The starting design is a 114-residue nanobody modelled against a STAS domain-containing protein from Streptomyces. It sits on a largely helical surface, with its CDR2 loop at one end and CDR3 at the other.

Target: MNTQPSARVHSYEERGTFVVVVSGEFDMEEQELLLAAWGEAERRNLPVTAVDLSGVTFGDSSFIHGLSQGWLRHRDSGRKLVLAGPLHPRLEMLLDLTGVLEHFDTVASLADALTDSPEEPAG

Starting nanobody: QVQLVESGGGLVQAGGSLRLSCAASGSITSDYNMGWYRQAPGKQRELVAAIILPIFETYADSVKGRFTLSRDNAKNTVYLQMNSLKPEDTAVYYCNVFDDEFYWGQGTQVTVSS

The two are predicted to dock like this:
């Protein structure tokens, strides 16, 4: 735990869905990586982006801003953004306390996002 | 350092209106988030309404359609227009700013009488 990088962001395509995996403790450096992932999602122009948050243990205002930017970009381009859990309880509480969570379409796991990928309504 | 000054609370009859304001001063980035929370006697503090940059506004289900949040960026001020007030809206209302850390106001009492 204490010897690991604060956070990681990586992405790939699976079954026509763009997948963004985020893990660790999110800070300003990770915000820029997340914003870059949104740019890649736009370039690929896939109908759904699934963000796997199951590995995220902490986030601050930069995390909230990064997610919100992703939501805005997807709405503006008519593509769907889905958050995949299970969310760490601390993260879920933070997103709920700030009022952010209700704006996102959330599924229980990445597997669920991929199994059900085209049917996530804009929230 | 950020200071928050809330105003606009008071006593009002059910069905009435109040407008709360929260002015922020000090060093605030342009990406801050602001919100209103409330705490009734014997209850936990709950989110009432929030602005989350760049795009989101969040309202508690119990106030949707009655309360409207607005922002004046030139004055670093957020307003909560509270219409069709009910006795269950009675609480201390707190302003919150989330930027590099959480900042809270001192609270303003809203009392709605039958």
């Amino acid at each position: 735990m204490n010897t690991q990088p604060s956070a990681r962001v990586h992405s790939y395509e699976e079954r026509g869905t763009f997948v963004v995996v985020v893990s660790g403790e999110f800070d300003m450096e990770e915000q820029e990586l997340l914003l870059a992932a949104w740019g890649e999602a736009e370039r690929r122009n896939l109908p759904v982006t699934a963000v796997d948050l199951s590995g995220v243990t902490f986030g601050d205002s930069s995390f909230i801003h990064g997610l919100s930017q992703g939501w805005l970009r997807h709405r503006d381009s008519g593509r769907k953004l889905v958050l995949a859990g299970p969310l760490h309880p601390r993260l879920e509480m933070l997103l709920d306390l700030t009022g952010v969570l209700e704006h996102f379409d959330t599924v229980a796991s990445l597997a669920d996002a991929l199994t059900d990928s085209p049917e996530e309504p804009a929230g | 350092q950020v200071q928050l000054v809330e105003s606009g609370g008071g006593l009002v009859q059910a069905g009435g209106s109040l407008r709360l304001s929260c002015a922020a001063s000090g060093s605030i980035t342009s990406d801050y988030n602001m919100g209103w929370y409330r705490q009734a006697p014997g209850k936990q503090r709950e989110l009432v309404a929030a602005i989350i940059l760049p795009i989101f506004e969040t309202y508690a289900d119990s106030v949707k359609g009655r309360f409207t949040l607005s922002r004046d960026n030139a004055k670093n001020t957020v307003y909560l227009q509270m219409n069709s007030l009910k006795p269950e809206d009675t609480a201390v209302y707190y302003c919150n700013v989330f930027d590099d850390e959480f900042y809270w106001g001192q609270g303003t009492q809203v009392t709605v009488s039958s």

The structures and binding effects here all come from computer prediction, and none has been measured. Nanobody residues are numbered straight along the chain.

In CDR2, Pro54, Ile55 and Phe56 cover the target helix carrying Ser68, Trp71 and Leu72, while Thr58 makes hydrogen bonds nearby. In CDR3, Phe98 lies near the start of that helix. Each step makes substitutions in the nanobody and compares the result with the current lead, initially this design.

## Step 1: Ile55Val/Phe56Tyr

Ile55 rests on target Trp71 and Leu72, and Phe56 on target Ser68, Trp71, His103 and Phe104. Is predicted binding gained or reduced with Ile55Val/Phe56Tyr?

Prediction: Sharply reduced. No reliable pose emerges. A lost methyl group or an added hydroxyl may be enough to upset this largely hydrophobic patch.

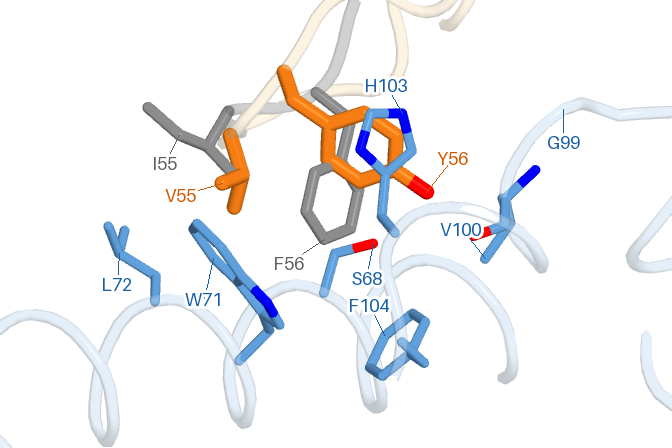
Ile55Val/Phe56Tyr overlaid on the earlier pose near target Trp71, Leu72 and His103, with old side chains gray, new ones orange and target residues blue. Only one of the repeated predictions is pictured each time, with dashes for its possible hydrogen bonds; the text counts only contacts that most of the models share.

## Step 2: Phe56Tyr/Phe98Tyr

Phe56 sits among the target's aromatic rings, while Phe98 touches target Asp60, Ser61 and Ile64. Should Phe56Tyr/Phe98Tyr make a stronger binder or a weaker one?

Prediction: A much weaker one, with its placement uncertain. Tyr56 is common to both variants so far, suggesting that its hydroxyl is poorly accommodated.

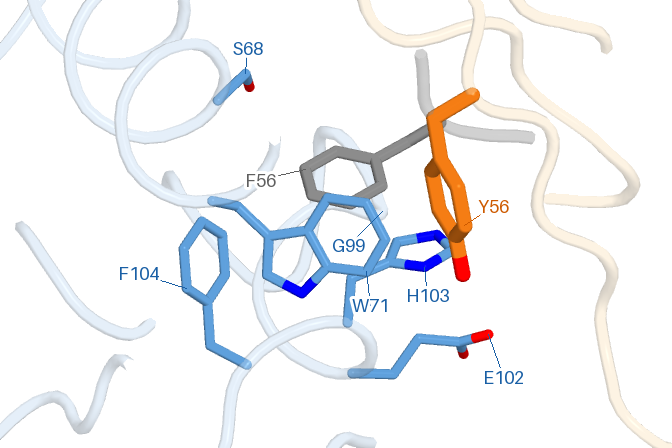
Phe56Tyr overlaid on the earlier pose, by target Trp71, His103 and Phe104.

## Step 3: Asp31Lys/Asp100Gly

Asp31 in CDR1 touches target His65, while Asp100 in CDR3 has no consistent partner. Does Asp31Lys/Asp100Gly reduce predicted binding?

Prediction: No, it increases it, and both substitutions enter the lead. Lys31 makes no lasting contact, and Gly100 only grazes target Phe58, Asp60 and Ser61. Shedding negative charge may ease the approach to that acidic Asp60.

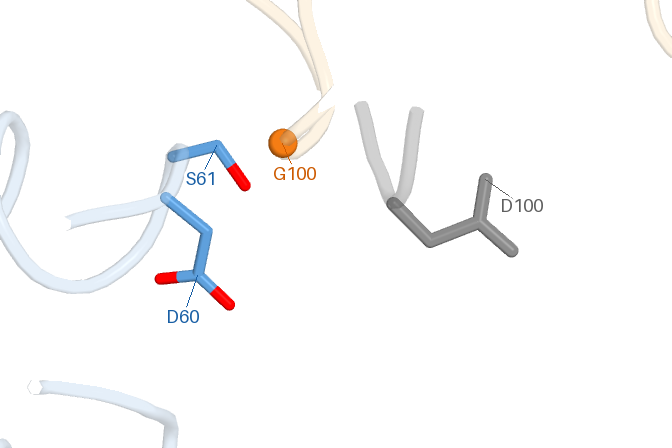
Asp100Gly near target Asp60 and Ser61, with the earlier binder overlaid on the variant's pose.

## Step 4: Ile55Arg/Asp99Thr

Ile55 covers target Trp71 and Leu72, and Asp99 brushes target Asp60 and Ser61. True or false: Ile55Arg/Asp99Thr changes modelled binding very little.

Prediction: False; it deteriorates badly, leaving no dependable pose. A charged arginine probably suits those nonpolar neighbours poorly, though Thr99 may contribute.

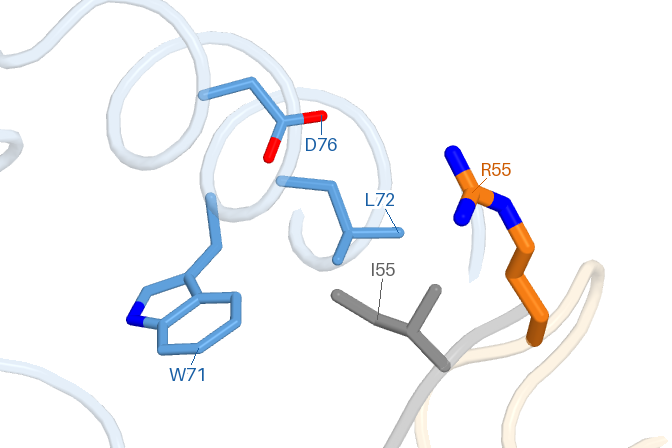
Ile55Arg with target Trp71, Leu72 and Asp76.

## Step 5: Tyr59Leu/Phe98Tyr

Tyr59 in CDR2 skims target Glu102. Phe98 now contacts target Asp60, Ser61, Ile64, Leu94 and Thr98. Is predicted binding gained or reduced with Tyr59Leu/Phe98Tyr?

Prediction: Gained, and this pair is carried forward. Tyr98 keeps most of the ring's packing and adds a hydrogen bond to the target's Gly59 backbone, the likely benefit since Leu59 has no regular contact. The nanobody's Asp99 also gains a hydrogen bond to target Ser61, despite lying near the like-charged Asp60. This points further to Tyr56 as the problem in step 2.

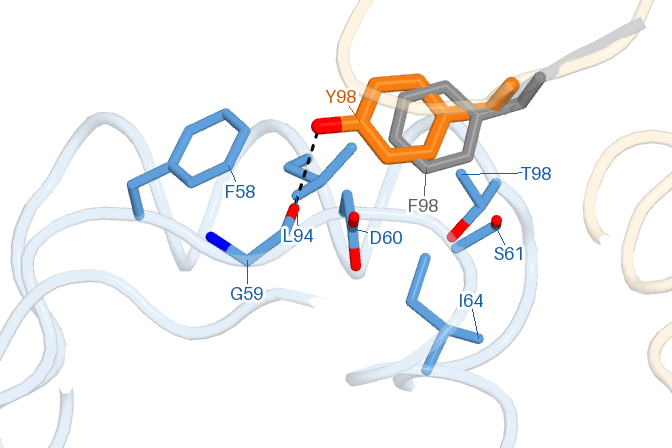
Phe98Tyr among target Gly59, Asp60, Ile64, Leu94 and Thr98.

## Step 6: Tyr32Pro/Thr58Lys

Tyr32 in CDR1 leans on target Ser61 and His65. Thr58 hydrogen-bonds to the target's Gly99 backbone and His103. Is Tyr32Pro/Thr58Lys expected to bind more strongly or more weakly?

Prediction: Far more weakly, with no trustworthy pose. Proline may distort CDR1, and lysine is probably too long for threonine's close-range bonds.

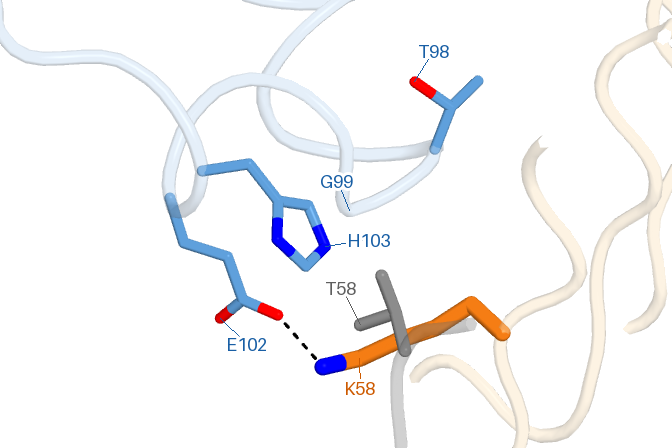
Thr58Lys beside target Gly99, Glu102 and His103.

## Step 7: Asn33Val/Glu101Asp

Neither Asn33 in CDR1 nor Glu101 in CDR3 makes steady contact with the target. Does Asn33Val/Glu101Asp reduce predicted binding?

Prediction: No, it increases it greatly, giving a new lead. Val33 nestles against target Ser61, Ile64 and Thr98, and the nanobody's Tyr98 picks up contact with target Ser61. Asp101 stays uninvolved, so the likely explanation is a small hydrophobic side chain filling unused space at position 33.

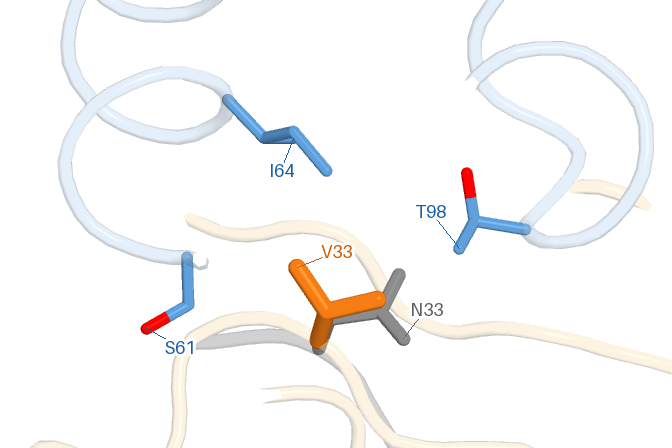
Asn33Val with target Ser61, Ile64 and Thr98.

## Step 8: Thr58Leu/Tyr98Gln

Thr58 bonds to target Gly99 and His103, and Tyr98 to the target's Gly59 backbone. True or false: Thr58Leu/Tyr98Gln leaves computed binding about the same.

Prediction: False; it falls steeply, and the model cannot place the nanobody with confidence. Leucine has no hydroxyl and glutamine no ring, so both ends of the interface probably suffer.

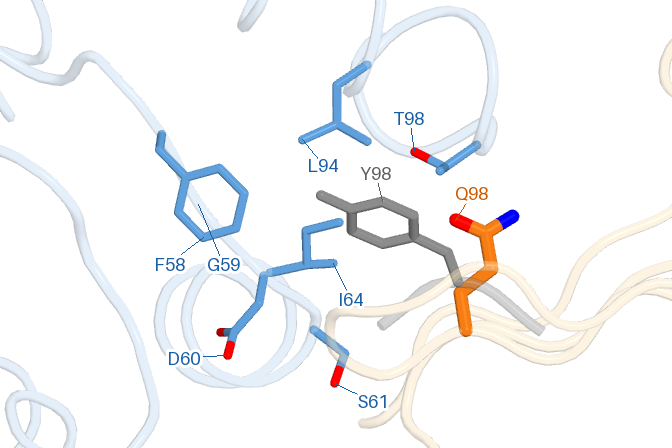
Tyr98Gln overlaid on the earlier pose, near target Gly59, Ile64 and Leu94.

## Step 9: Ile52Leu/Thr58Asn

Ile52 in CDR2 touches target Val100, close to Thr58's bonds with target Gly99 and His103. Is modelled binding gained or reduced with Ile52Leu/Thr58Asn?

Prediction: Greatly reduced. Yet Leu52 still meets target Val100, and Asn58 keeps both bonds. The backbone of the nanobody's Glu57 loses its hydrogen bond to target His103, and CDR3 loses some packing, hinting that exact side-chain shape matters for seating the loops.

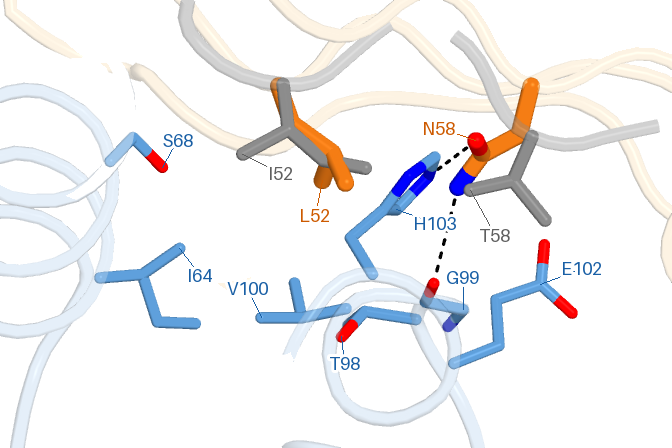
Ile52Leu/Thr58Asn around target Gly99, Val100 and His103.

## Step 10: Ile55Tyr/Tyr98Asn

Ile55 lies on target Trp71 and Leu72, while Tyr98 spans target Asp60, Ser61, Ile64, Leu94 and Thr98. Should Ile55Tyr/Tyr98Asn make a stronger binder or a weaker one?

Prediction: A far weaker one. Tyr55 retains the packing and adds a hydrogen bond to target Arg75. But Asn98 offers only a backbone bond to target Ser61, and neighbouring Asp99 lets go of that serine. Losing the ring at 98 plausibly outweighs the new bond.

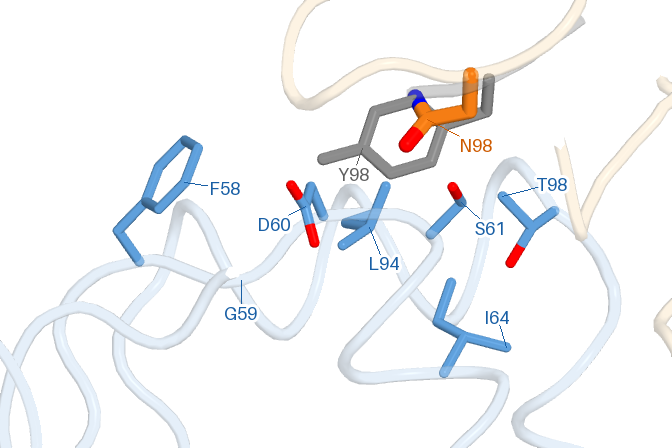
Tyr98Asn near target Gly59, Ser61, Ile64 and Leu94.

## Step 11: Phe56Thr/Phe102Ile

Phe56 contacts target Ser68, Trp71, His103 and Phe104. Phe102 in CDR3 meets target Leu94 and Thr98. Does Phe56Thr/Phe102Ile reduce predicted binding?

Prediction: Yes, it reduces it. Ile102 keeps its partners and adds target Leu97, but Thr56 makes no stable contact, and the nanobody's Glu57 and Thr58 each lose a hydrogen bond. The vacated aromatic site is the likelier cause.

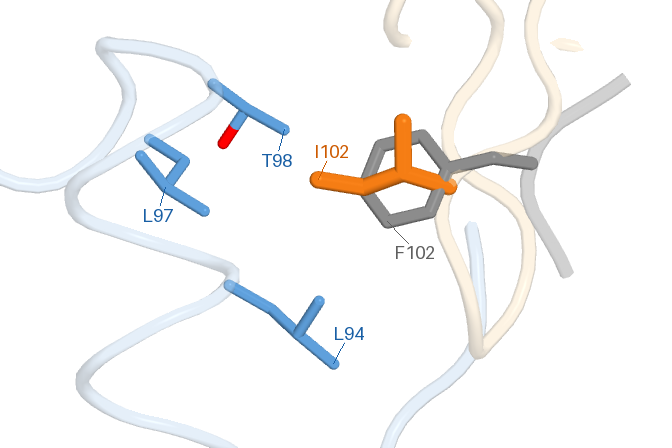
Phe102Ile against target Leu94, Leu97 and Thr98.

## Step 12: Ile52Val/Leu53Ile

Ile52 rests on target Val100, and Leu53 lightly touches target His65 and Ser68. True or false: Ile52Val/Leu53Ile has little effect on expected binding.

Prediction: False; it worsens markedly. Val52 trades target Val100 for Ile64, and Ile53 only skims target His65. In CDR1, Tyr32 and Val33 both lose target Ser61, so these conservative changes may shift how the nanobody sits.

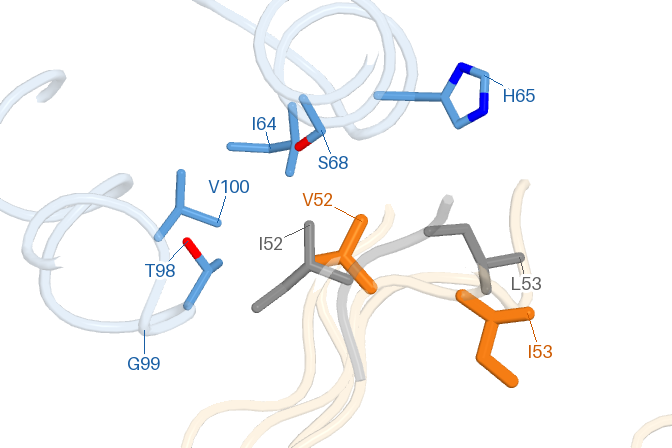
Ile52Val/Leu53Ile near target Ile64, His65, Ser68 and Val100.

## Step 13: Pro54Leu/Tyr98Val

Pro54 fits against target Ser68, Gln69 and Leu72, and Tyr98 reaches the target's Gly59 backbone. Is predicted binding gained or reduced with Pro54Leu/Tyr98Val?

Prediction: Heavily reduced, with no convincing pose. Proline probably helps shape CDR2, and valine supplies neither tyrosine's broad surface nor its hydroxyl.

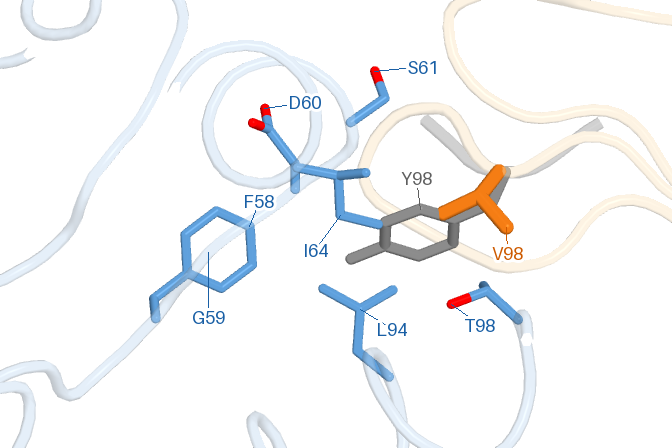
Tyr98Val with target Gly59, Ile64, Leu94 and Thr98.

## Step 14: Pro54Leu/Thr58Ile

Pro54 sits on the target helix by Ser68, while Thr58 bonds to target Gly99 and His103. Is Pro54Leu/Thr58Ile expected to be a stronger binder or a weaker one?

Prediction: A much weaker one, again without a settled pose. Isoleucine branches like threonine but lacks its hydroxyl. That may matter, although Leu54 could account for the drop by itself.

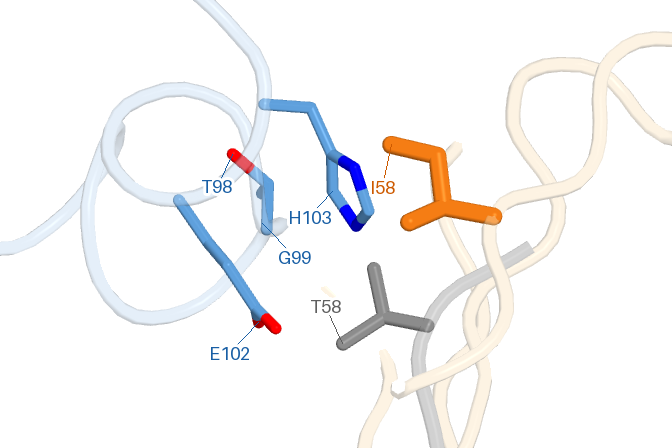
Thr58Ile beside target Gly99 and His103.

## Step 15: Phe56Asn/Asp99Asn

Phe56 lies against target Trp71, His103 and Phe104. Asp99 hydrogen-bonds to target Ser61, close to target Asp60. Does Phe56Asn/Asp99Asn reduce modelled binding?

Prediction: Yes, by a wide margin. Asn56 finds no steady partner, and Asn99 only brushes target Asp60 and Ser61. Any relief from charge repulsion appears too small to repay the lost ring and hydrogen bonds.

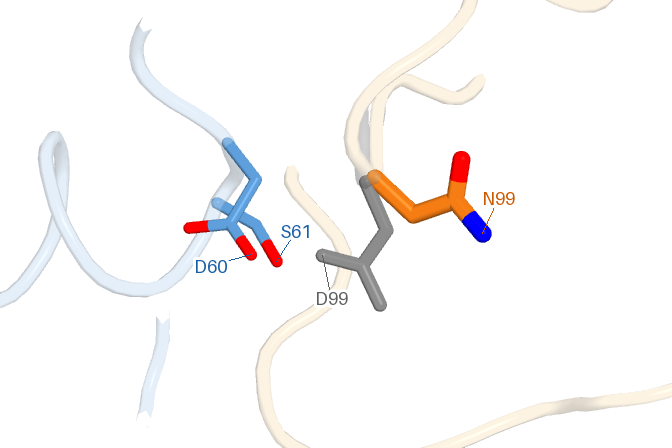
Asp99Asn next to target Asp60 and Ser61.

## Step 16: Leu53Phe/Ile55Leu

Leu53 grazes target His65 and Ser68, while Ile55 covers target Trp71 and Leu72. True or false: Leu53Phe/Ile55Leu hardly alters predicted binding.

Prediction: False; it deteriorates sharply. Phe53 adds no real packing, Leu55 exchanges target Trp71 for Ser68, and Pro54 between them loses target Ser68 and Gln69. Hydrophobicity alone seems insufficient here.

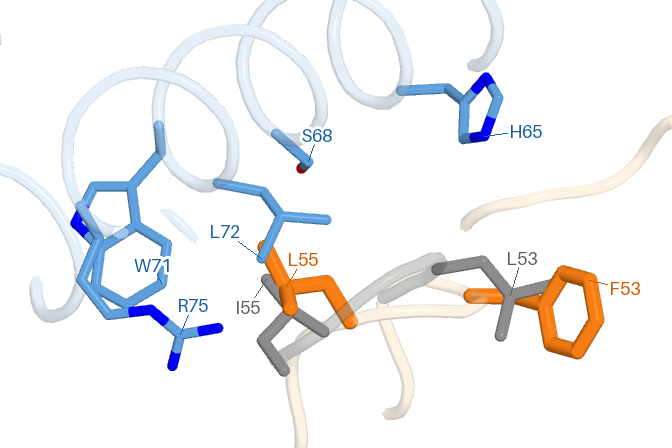
Leu53Phe/Ile55Leu along target His65, Ser68, Trp71 and Leu72.

## Step 17: Ile55Thr/Phe102Ile

Ile55 contacts target Trp71 and Leu72, and Phe102 target Leu94 and Thr98. Is computed binding gained or reduced with Ile55Thr/Phe102Ile?

Prediction: Strongly reduced. Both positions keep their partners, and Ile102 adds target Leu97, but the nanobody's Val33 loses target Ser61 and Thr98. The drop exceeds that of step 11, which shares Ile102, suggesting that polar threonine is costly at 55.

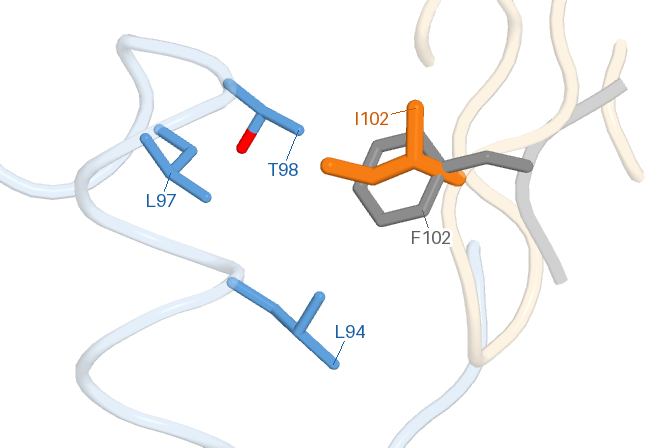
Phe102Ile with target Leu94, Leu97 and Thr98.

## Step 18: Ile52Thr/Ile55Thr

Ile52 meets target Val100, and Ile55 target Trp71 and Leu72. Should Ile52Thr/Ile55Thr give a stronger binder or a weaker one?

Prediction: A far weaker one. The threonines keep the same neighbours, so contacts alone explain little, though the nanobody's Glu57 loses its bond to target His103. Burying hydroxyls against nonpolar side chains may be the cost.

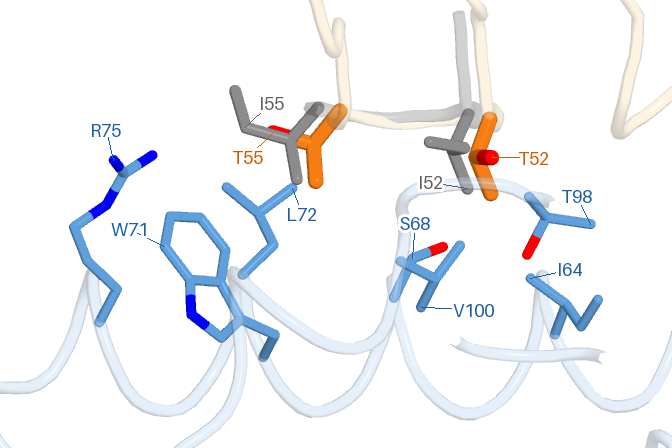
Ile52Thr/Ile55Thr by target Trp71, Leu72 and Val100.

## Step 19: Leu53Phe/Tyr98Ser

Leu53 skims target His65 and Ser68, while Tyr98 packs broadly and bonds to target Gly59. Does Leu53Phe/Tyr98Ser reduce predicted binding?

Prediction: Yes, severely. Ser98 only grazes target Ser61, and Phe53 target His65. Serine is probably too short to stand in for tyrosine. The nanobody's Pro54 also loses contacts, as it did with Phe53 in step 16.

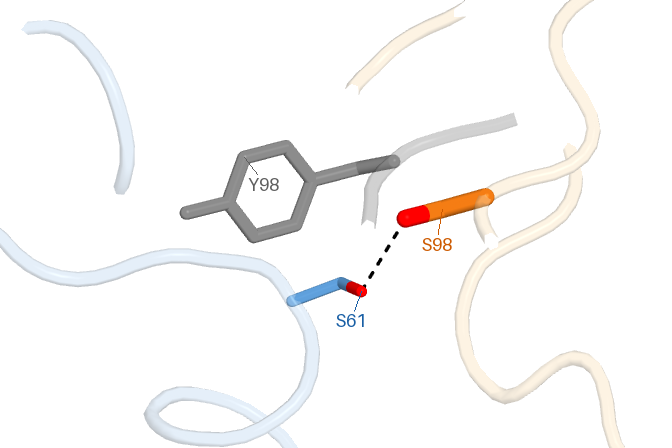
Tyr98Ser near target Ser61, with the earlier binder overlaid on the variant's pose.

## What this target wants

The best design is the lead from step 7, carrying Asp31Lys/Asn33Val/Tyr59Leu/Phe98Tyr/Asp100Gly/Glu101Asp. It has a confidently modelled interface and is predicted to bind far better than the start.

Final nanobody: QVQLVESGGGLVQAGGSLRLSCAASGSITSKYVMGWYRQAPGKQRELVAAIILPIFETLADSVKGRFTLSRDNAKNTVYLQMNSLKPEDTAVYYCNVYDGDFYWGQGTQVTVSS

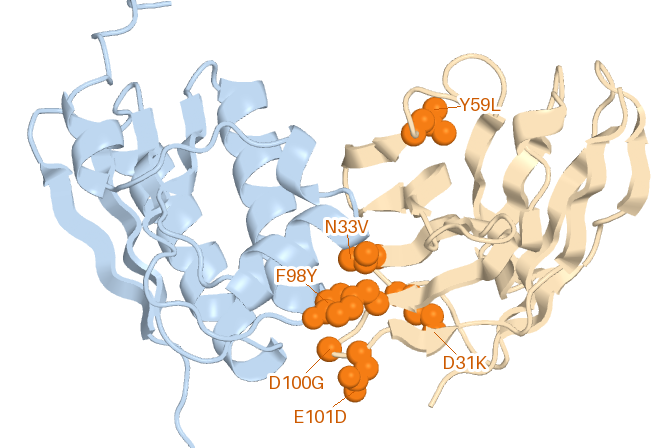
The final complex, with the target pale blue, the nanobody pale orange and side chains that differ from the start as orange spheres.

Because the substitutions come in pairs, individual roles remain inferences. Around target Ser61 and Ile64, the predictions favor a small hydrophobic valine at nanobody position 33 and a tyrosine at 98, whose ring packs while its hydroxyl reaches the target's Gly59 backbone. They also favor less negative charge at nanobody positions 31 and 100. The nanobody's Tyr32 and Asp99 help hold target Ser61, its Phe102 covers target Leu94 and Thr98, and framework Tyr37 bonds to the target's Leu97 backbone.

In CDR2, the predictions favor keeping what is there: nonpolar Ile52 on target Val100, Pro54 and Ile55 on the target helix, Phe56 among the target's aromatic rings, and compact Thr58 bonding to target Gly99 and His103. They argue against polar replacements at 52, 55 and 56, smaller non-aromatic residues at 98, and even conservative reshaping of this stretch of CDR2.